The target was the bacterial protein ArdB: MANIVTAKIYGPAQKMRFLPYAFAEFYLQAENYVCSFMKKYAVGYDGGCWEYITYENGACAFIAPDGYQLTLPNYFDEPVSAKEAGIIVALYAYSHFCYVAFERGWQRVNETMAERYHTLRDFTETLPPESQSRIFRAID

The starting binder was a nanobody (VHH) of 116 residues: QLQLVESGGGLVQAGGSLRLSCTASGSIDFMGWFRQGPGKEREFVAYIFWILGITYYADSVKGRFTISRDNAKNTLYLQMNSLKSEDTAVYYCLAQPKGGVGDYVWGKGTRVTVSS

The predicted pose of the binder on its target:
Amino acid sequence: MANIVTAKIYGPAQKMRFLPYAFAEFYLQAENYVCSFMKKYAVGYDGGCWEYITYENGACAFIAPDGYQLTLPNYFDEPVSAKEAGIIVALYAYSHFCYVAFERGWQRVNETMAERYHTLRDFTETLPPESQSRIFRAID
Amino acid sequence: QLQLVESGGGLVQAGGSLRLSCTASGSIDFMGWFRQGPGKEREFVAYIFWILGITYYADSVKGRFTISRDNAKNTLYLQMNSLKSEDTAVYYCLAQPKGGVGDYVWGKGTRVTVSS
């Protein structure tokens, strides 16, 4: 029987273990990015207790404090769960910092951000169809 | 494969203005401008994340250049005001295809010459 890799959840006390692993040199900027994203696009967001998750395939994402109505400039306007919100904001963040690393000539960080993005996108393809659809429409 | 077509380059006197355009043949996640002056390395000018509309500028162009987009035409613009001789360069459009994080496509470039 093959070993089963299960998701691991990290609480707020493990932030400084998780964020540098997931975002490399961008770990402080990633926290700011997540806060700014949620303040702007998650209806009624007023902070809260974030968790961090490593999914079965090694994908790294967040778990938001709650589910939210996300209203995005691409006209996505739907409620998402706490885990779905965390995946969406992580995909936006990895894409953002991948380009910032490219612009700065930080090749290793650029490659890490791209790997994080694609690993999380691959994990998203394993979710139930409705969750998968919401996430992909949110980042479309 | 995604194609990028730049236009709008030319000769302009110092203090003048130009607007560059770049049209993408398909869906994109971000677009931006780089430039390469005579004898220099290619350098960042400005970029925009397509969906969220977040923009960034190199310090040397802040307040003078404005990046914008037209989603319907799949076109990126660079409005260049108060041009200086050091802005003389070939300006290259750069894009990331939708879903192609880490993949970048370059245009062929458009020449801008600023005369003193």

Residues are numbered sequentially along each chain, rather than by an antibody scheme. Every structure and every effect on binding described here was computed, not measured.

The site was mostly helical and rich in aromatic residues. Binder Phe30, Tyr47 and Phe49 gathered around target Tyr99, while binder Phe34, Leu94 and Tyr104 met target Phe102. Ile51 and Leu52, in the binder's second binding loop (CDR2), lay against a patch around target Tyr92. Val101, in CDR3, rested on target Ser95, Cys98 and Tyr117.

## Design 1: Tyr47Arg + Gly100Arg

Tyr47Arg + Gly100Arg gave a much higher predicted affinity than the starting binder. At the edge of CDR2, Tyr47 had leaned on target Tyr99. Arginine kept that contact and added a salt bridge to target Glu103, as its long hydrocarbon stem and charged tip allow.

Binder position 100 only grazed target His118 before and after, and binder Lys98 lost its packing against target Asp140. The salt bridge was the most visible gain, although neither substitution was tested alone. Both were carried forward in the current lead.

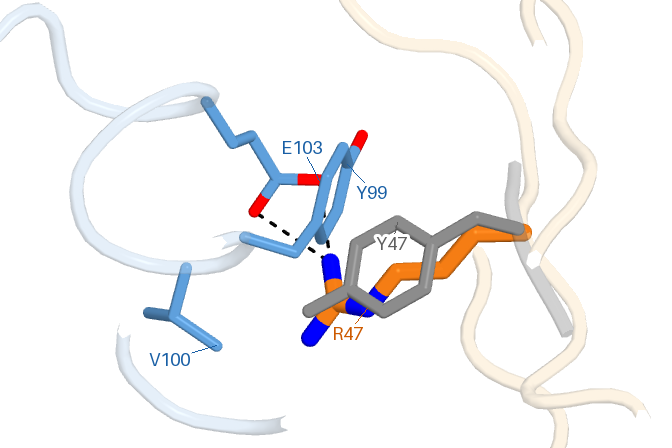
Tyr47Arg is shown with target Tyr99, Val100 and Glu103, with the old side chain gray, the new one orange and the target's residues blue. Dashes in these pictures mark polar contacts in a single prediction; the description keeps to bonds found in a majority of the models.

## Design 2: Ile51Arg

Ile51Arg was predicted to be severely damaging relative to the current lead. Ile51 had nestled against target Asn74 and Tyr92, but with arginine the binder could not be placed reliably, leaving no new contacts to read. A long, charged side chain may have been a poor match for a spot that held a compact, nonpolar one.

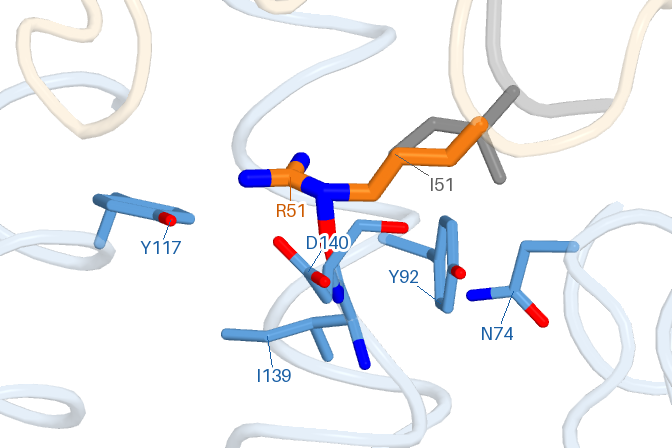
Ile51Arg is shown with target Asn74, Tyr92, Tyr117, Ile139 and Asp140.

## Design 3: Leu52Ile + Tyr104Arg

With Leu52Ile + Tyr104Arg, predicted affinity was far lower. Leu52 had touched target Phe37, Tyr41, Pro73 and Tyr92. Tyr104, at the end of CDR3, had lain against target Phe102 and hydrogen-bonded to target Asn110.

No trustworthy model of the complex emerged. Moving the branch point at 52 could have spoiled a hydrophobic fit, and arginine at 104 removed an aromatic ring, but the two effects could not be separated.

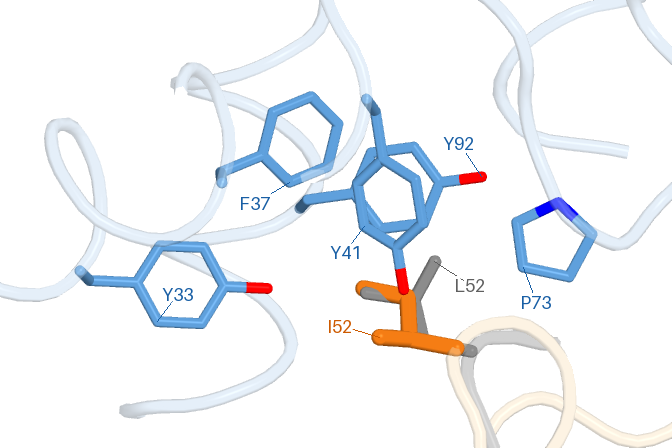
Leu52Ile is shown with target Tyr33, Phe37, Tyr41, Pro73 and Tyr92.

## Design 4: Phe30Trp

Phe30Trp, in CDR1, lowered predicted affinity sharply. Both rings rested on target Tyr99, so the contacts did not explain the drop. One possibility is that the larger indole fitted poorly among the other binder side chains around that tyrosine.

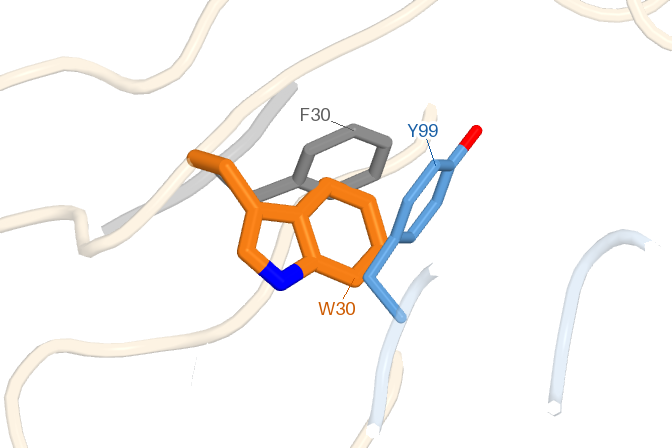
Phe30Trp is shown beside target Tyr99.

## Design 5: Arg47Tyr + Lys98Arg

Arg47Tyr + Lys98Arg was predicted to be damaging. The restored tyrosine touched target Tyr99 and Glu103 but could not form a salt bridge. In CDR3, Arg98 settled against target Asp140, which lysine had only brushed.

The CDR2 contacts also shifted: binder Ile51 traded target Asn74 for Phe37 and Tyr41, including a backbone hydrogen bond to the latter, and binder Leu52 left target Pro73 and Tyr92. The result was consistent with a useful charge pair at 47, though Lys98Arg may have contributed.

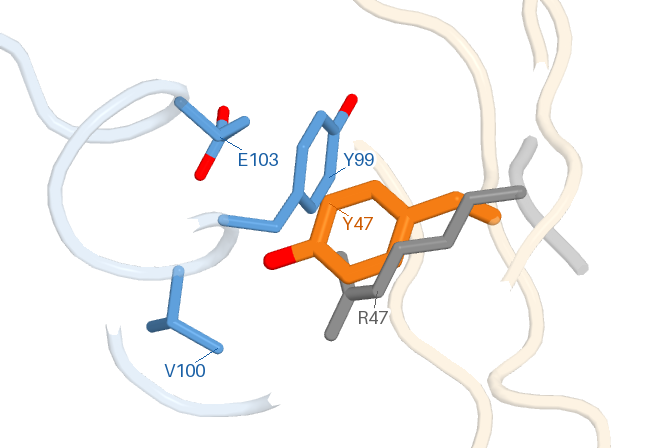
Arg47Tyr is shown with target Tyr99, Val100 and Glu103.

## Design 6: Leu94Trp + Tyr104Ala

Predicted affinity fell with Leu94Trp + Tyr104Ala. At the base of CDR3, Trp94 met target Tyr99 and Phe102 as leucine had. Ala104 still reached target Phe102 but had no hydroxyl to bond with target Asn110, a plausible cost.

Elsewhere, binder Leu52 lost target Phe37. New contacts from binder Phe30 to target Ser95, and from binder Phe34 to target Phe102 and Glu103, did not compensate.

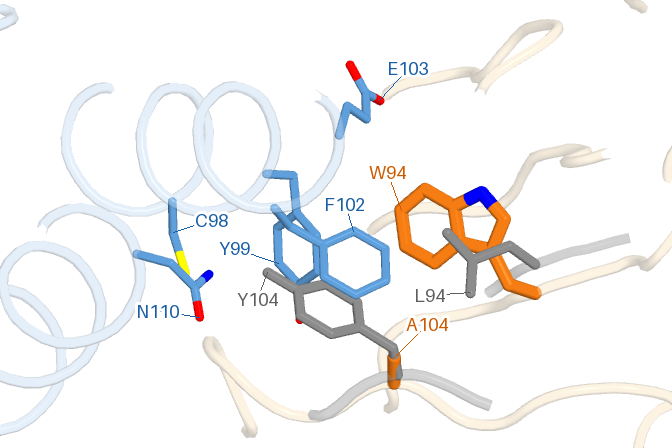
Leu94Trp + Tyr104Ala is shown with target Cys98, Tyr99, Phe102, Glu103 and Asn110.

## Design 7: Ile51Leu + Tyr104Val

Ile51Leu + Tyr104Val was predicted to be strongly damaging. Leu51 kept target Asn74 and Tyr92 and added Pro73, and binder Phe34 gained target Glu103. Val104 stayed against target Phe102, but the hydrogen bond to target Asn110 disappeared. Losing the tyrosine may have outweighed the added packing, although a cost from leucine could not be excluded.

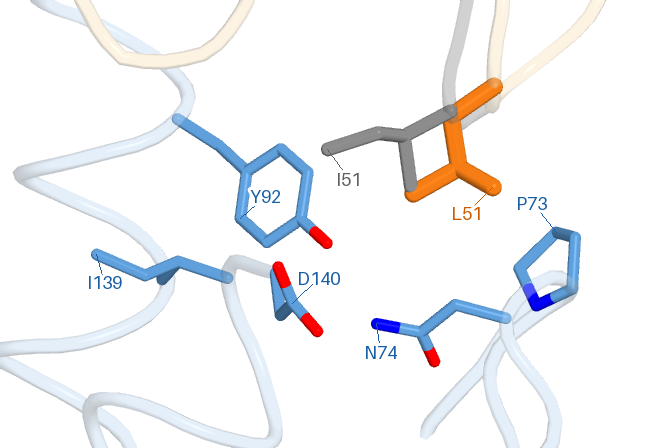
Ile51Leu is shown with target Pro73, Asn74, Tyr92, Ile139 and Asp140.

## Design 8: Phe49Met

Phe49Met, in CDR2, gave a lower predicted affinity. The phenyl ring had lain against target His96 and Tyr99, whereas methionine only skimmed His96. Binder Phe34 picked up target Phe102, but a flexible chain seemed a poor replacement for a flat ring on this aromatic surface.

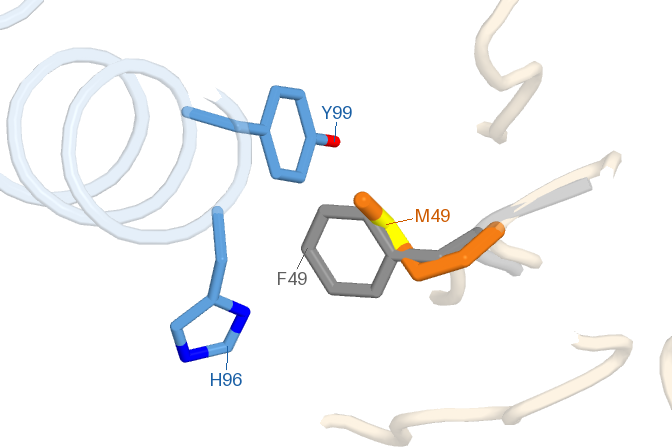
Phe49Met is shown with target His96 and Tyr99.

## Design 9: Phe49Leu

For Phe49Leu, predicted affinity was far below that of the current lead. The modelled complex was too uncertain to show what replaced the ring's contacts with target His96 and Tyr99. Taken with methionine, leucine suggested that hydrophobicity alone was insufficient at 49 and that shape mattered.

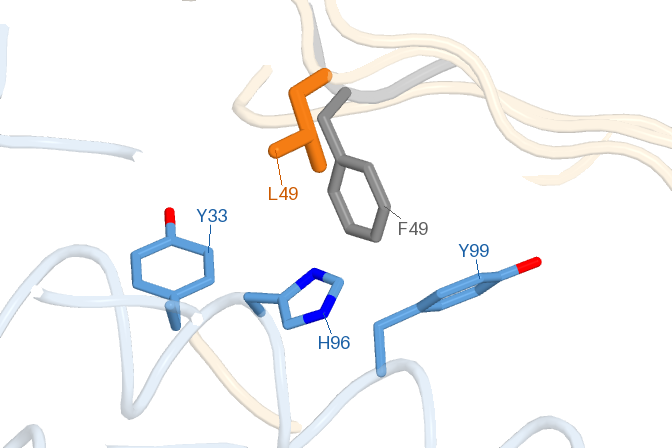
Phe49Leu is shown with target Tyr33, His96 and Tyr99.

## Design 10: Leu94Tyr + Val101Tyr

Leu94Tyr + Val101Tyr was predicted to be highly damaging. Leu94 had touched target Tyr99 and Phe102. Val101 had fitted among target Ser95, Cys98 and Tyr117, with a backbone hydrogen bond to target His118. The variant had no dependable bound arrangement, so crowding by either bulky tyrosine remained only a guess.

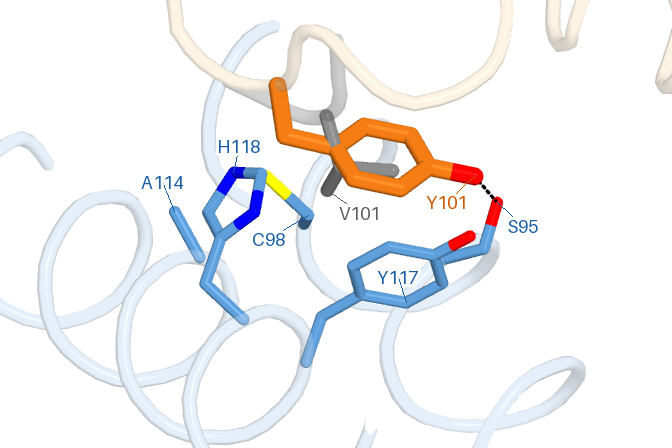
Val101Tyr is shown with target Ser95, Cys98, Ala114, Tyr117 and His118.

## Design 11: Gln96Leu + Tyr104Ile

Gln96Leu + Tyr104Ile brought a large drop in predicted affinity. Gln96, in CDR3, had just reached target Ser95, while leucine made no consistent contact. Ile104 lay against target Tyr99 and Phe102 but could not hydrogen-bond to target Asn110. Binder Phe34 gained target Phe102 and Glu103.

Every design that replaced Tyr104 had fared worse, which pointed to a role for its ring and hydroxyl, although each carried a second substitution.

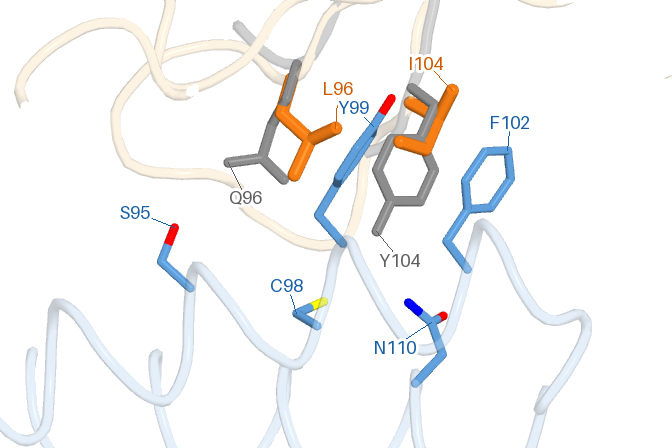
Gln96Leu + Tyr104Ile is shown with target Ser95, Cys98, Tyr99, Phe102 and Asn110.

## Design 12: Phe30Ile + Gln96Met

Phe30Ile + Gln96Met was predicted to be advantageous. Ile30 preserved the contact with target Tyr99, and Met96 turned a glancing touch on target Ser95 into packing against both Ser95 and Tyr99. Binder Tyr104 also gained target Tyr99.

A smaller residue at 30 may have left room for unbranched methionine to settle beside that ring, but neither substitution could be credited alone. Both joined Arg47 and Arg100 in the current lead.

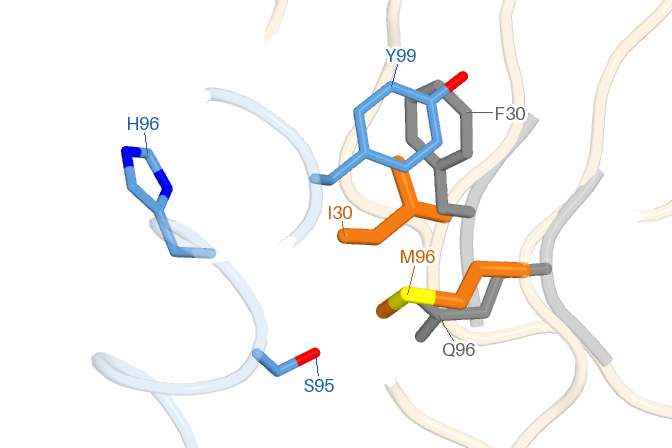
Phe30Ile + Gln96Met is shown with target Ser95, His96 and Tyr99.

## Design 13: Arg47His + Leu52Ile

Arg47His + Leu52Ile had a lower predicted affinity than the current lead. His47 stayed on target Tyr99 but, being shorter and usually neutral, offered target Glu103 a hydrogen bond in place of the salt bridge. Ile52 kept target Tyr41 and Tyr92 while losing Phe37 and Pro73.

Binder Phe49 gained target Tyr99, whereas binder Met96 and Tyr104 lost it, and Tyr104 also lost a hydrogen bond to the backbone of target Cys98. Either substitution could have accounted for the decline.

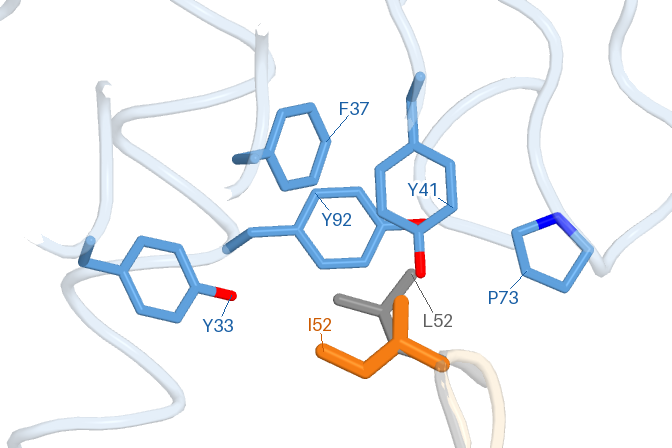
Leu52Ile is shown among target Tyr33, Phe37, Tyr41, Pro73 and Tyr92.

## Design 14: Phe49His

Phe49His raised predicted affinity. In the current lead, Phe49 had rested on target His96, but histidine met target Tyr92 instead. The backbone of binder Gly32 gained a hydrogen bond to target Tyr99, and binder Tyr56 lost its packing against target His96.

Unlike methionine or leucine, histidine retained a flat aromatic ring, and its smaller, more polar form may have let the neighboring backbone approach the target. His49 was carried forward in the current lead.

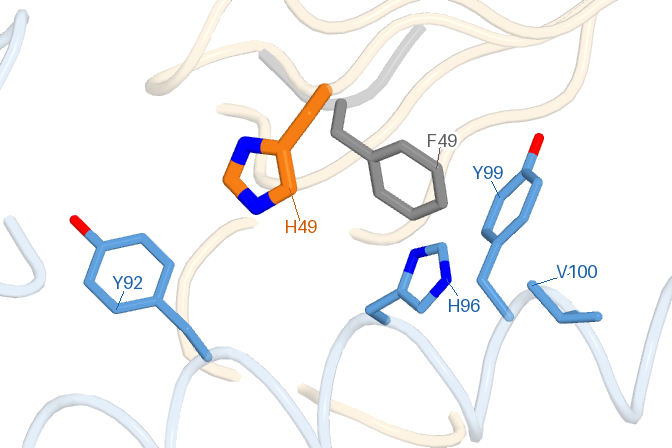
Phe49His is shown with target Tyr92, His96, Tyr99 and Val100.

## Design 15: Ile30Gly + Arg47Tyr

Ile30Gly + Arg47Tyr was predicted to be very damaging. Lacking a side chain, Gly30 lost target Tyr99, while Tyr47 kept that residue but gave up the packing and salt bridge with target Glu103.

Binder Gly32 and Leu94 also lost their hold on target Tyr99, and binder Phe34 left target Glu103. Binder Phe34, Ile51 and Tyr56 gained contacts with target Phe102, Ile139 and His96, respectively, which apparently could not offset those losses.

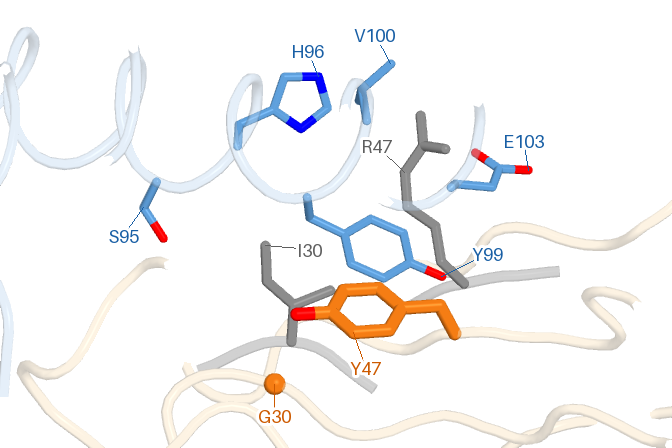
Ile30Gly + Arg47Tyr is shown with target Ser95, His96, Tyr99, Val100 and Glu103.

## The best design and what the predictions favored

Design 14 was the best overall, with a predicted affinity far above the start and a confidently modelled interface. It carried Phe30Ile + Tyr47Arg + Phe49His + Gln96Met + Gly100Arg.

Its sequence was: QLQLVESGGGLVQAGGSLRLSCTASGSIDIMGWFRQGPGKEREFVARIHWILGITYYADSVKGRFTISRDNAKNTLYLQMNSLKSEDTAVYYCLAMPKGRVGDYVWGKGTRVTVSS

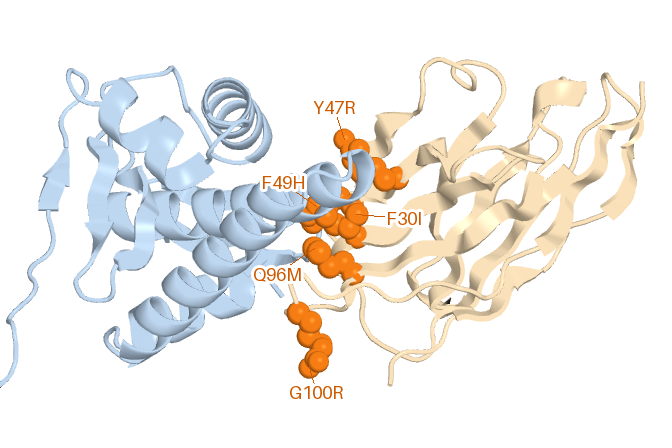
The whole final complex is shown with the target pale blue, the binder pale orange and the side chains that differ from the start as orange spheres.

The predictions favored a binder that enclosed target Tyr99 and Phe102 with well-fitted side chains. On the binder, that meant medium-sized nonpolar residues (Ile30, Leu94 and Met96), a backbone hydrogen bond from Gly32, and Tyr104 to combine ring packing with a hydrogen bond to target Asn110. They also favored Arg47 opposite target Glu103 and a flat ring at 49, preferably histidine. Binder Ile51 and Leu52 covered the patch around target Tyr92, and compact Val101 sat against target Cys98 and Tyr117. Binder Arg100 had no clear interface role.

The predictions argued most directly against tryptophan at binder position 30, methionine or leucine at 49, and arginine at 51. On the less certain evidence of paired substitutions, they also disfavored glycine at 30, isoleucine at 52, large aromatics at 94 or 101, and giving up Arg47 or Tyr104.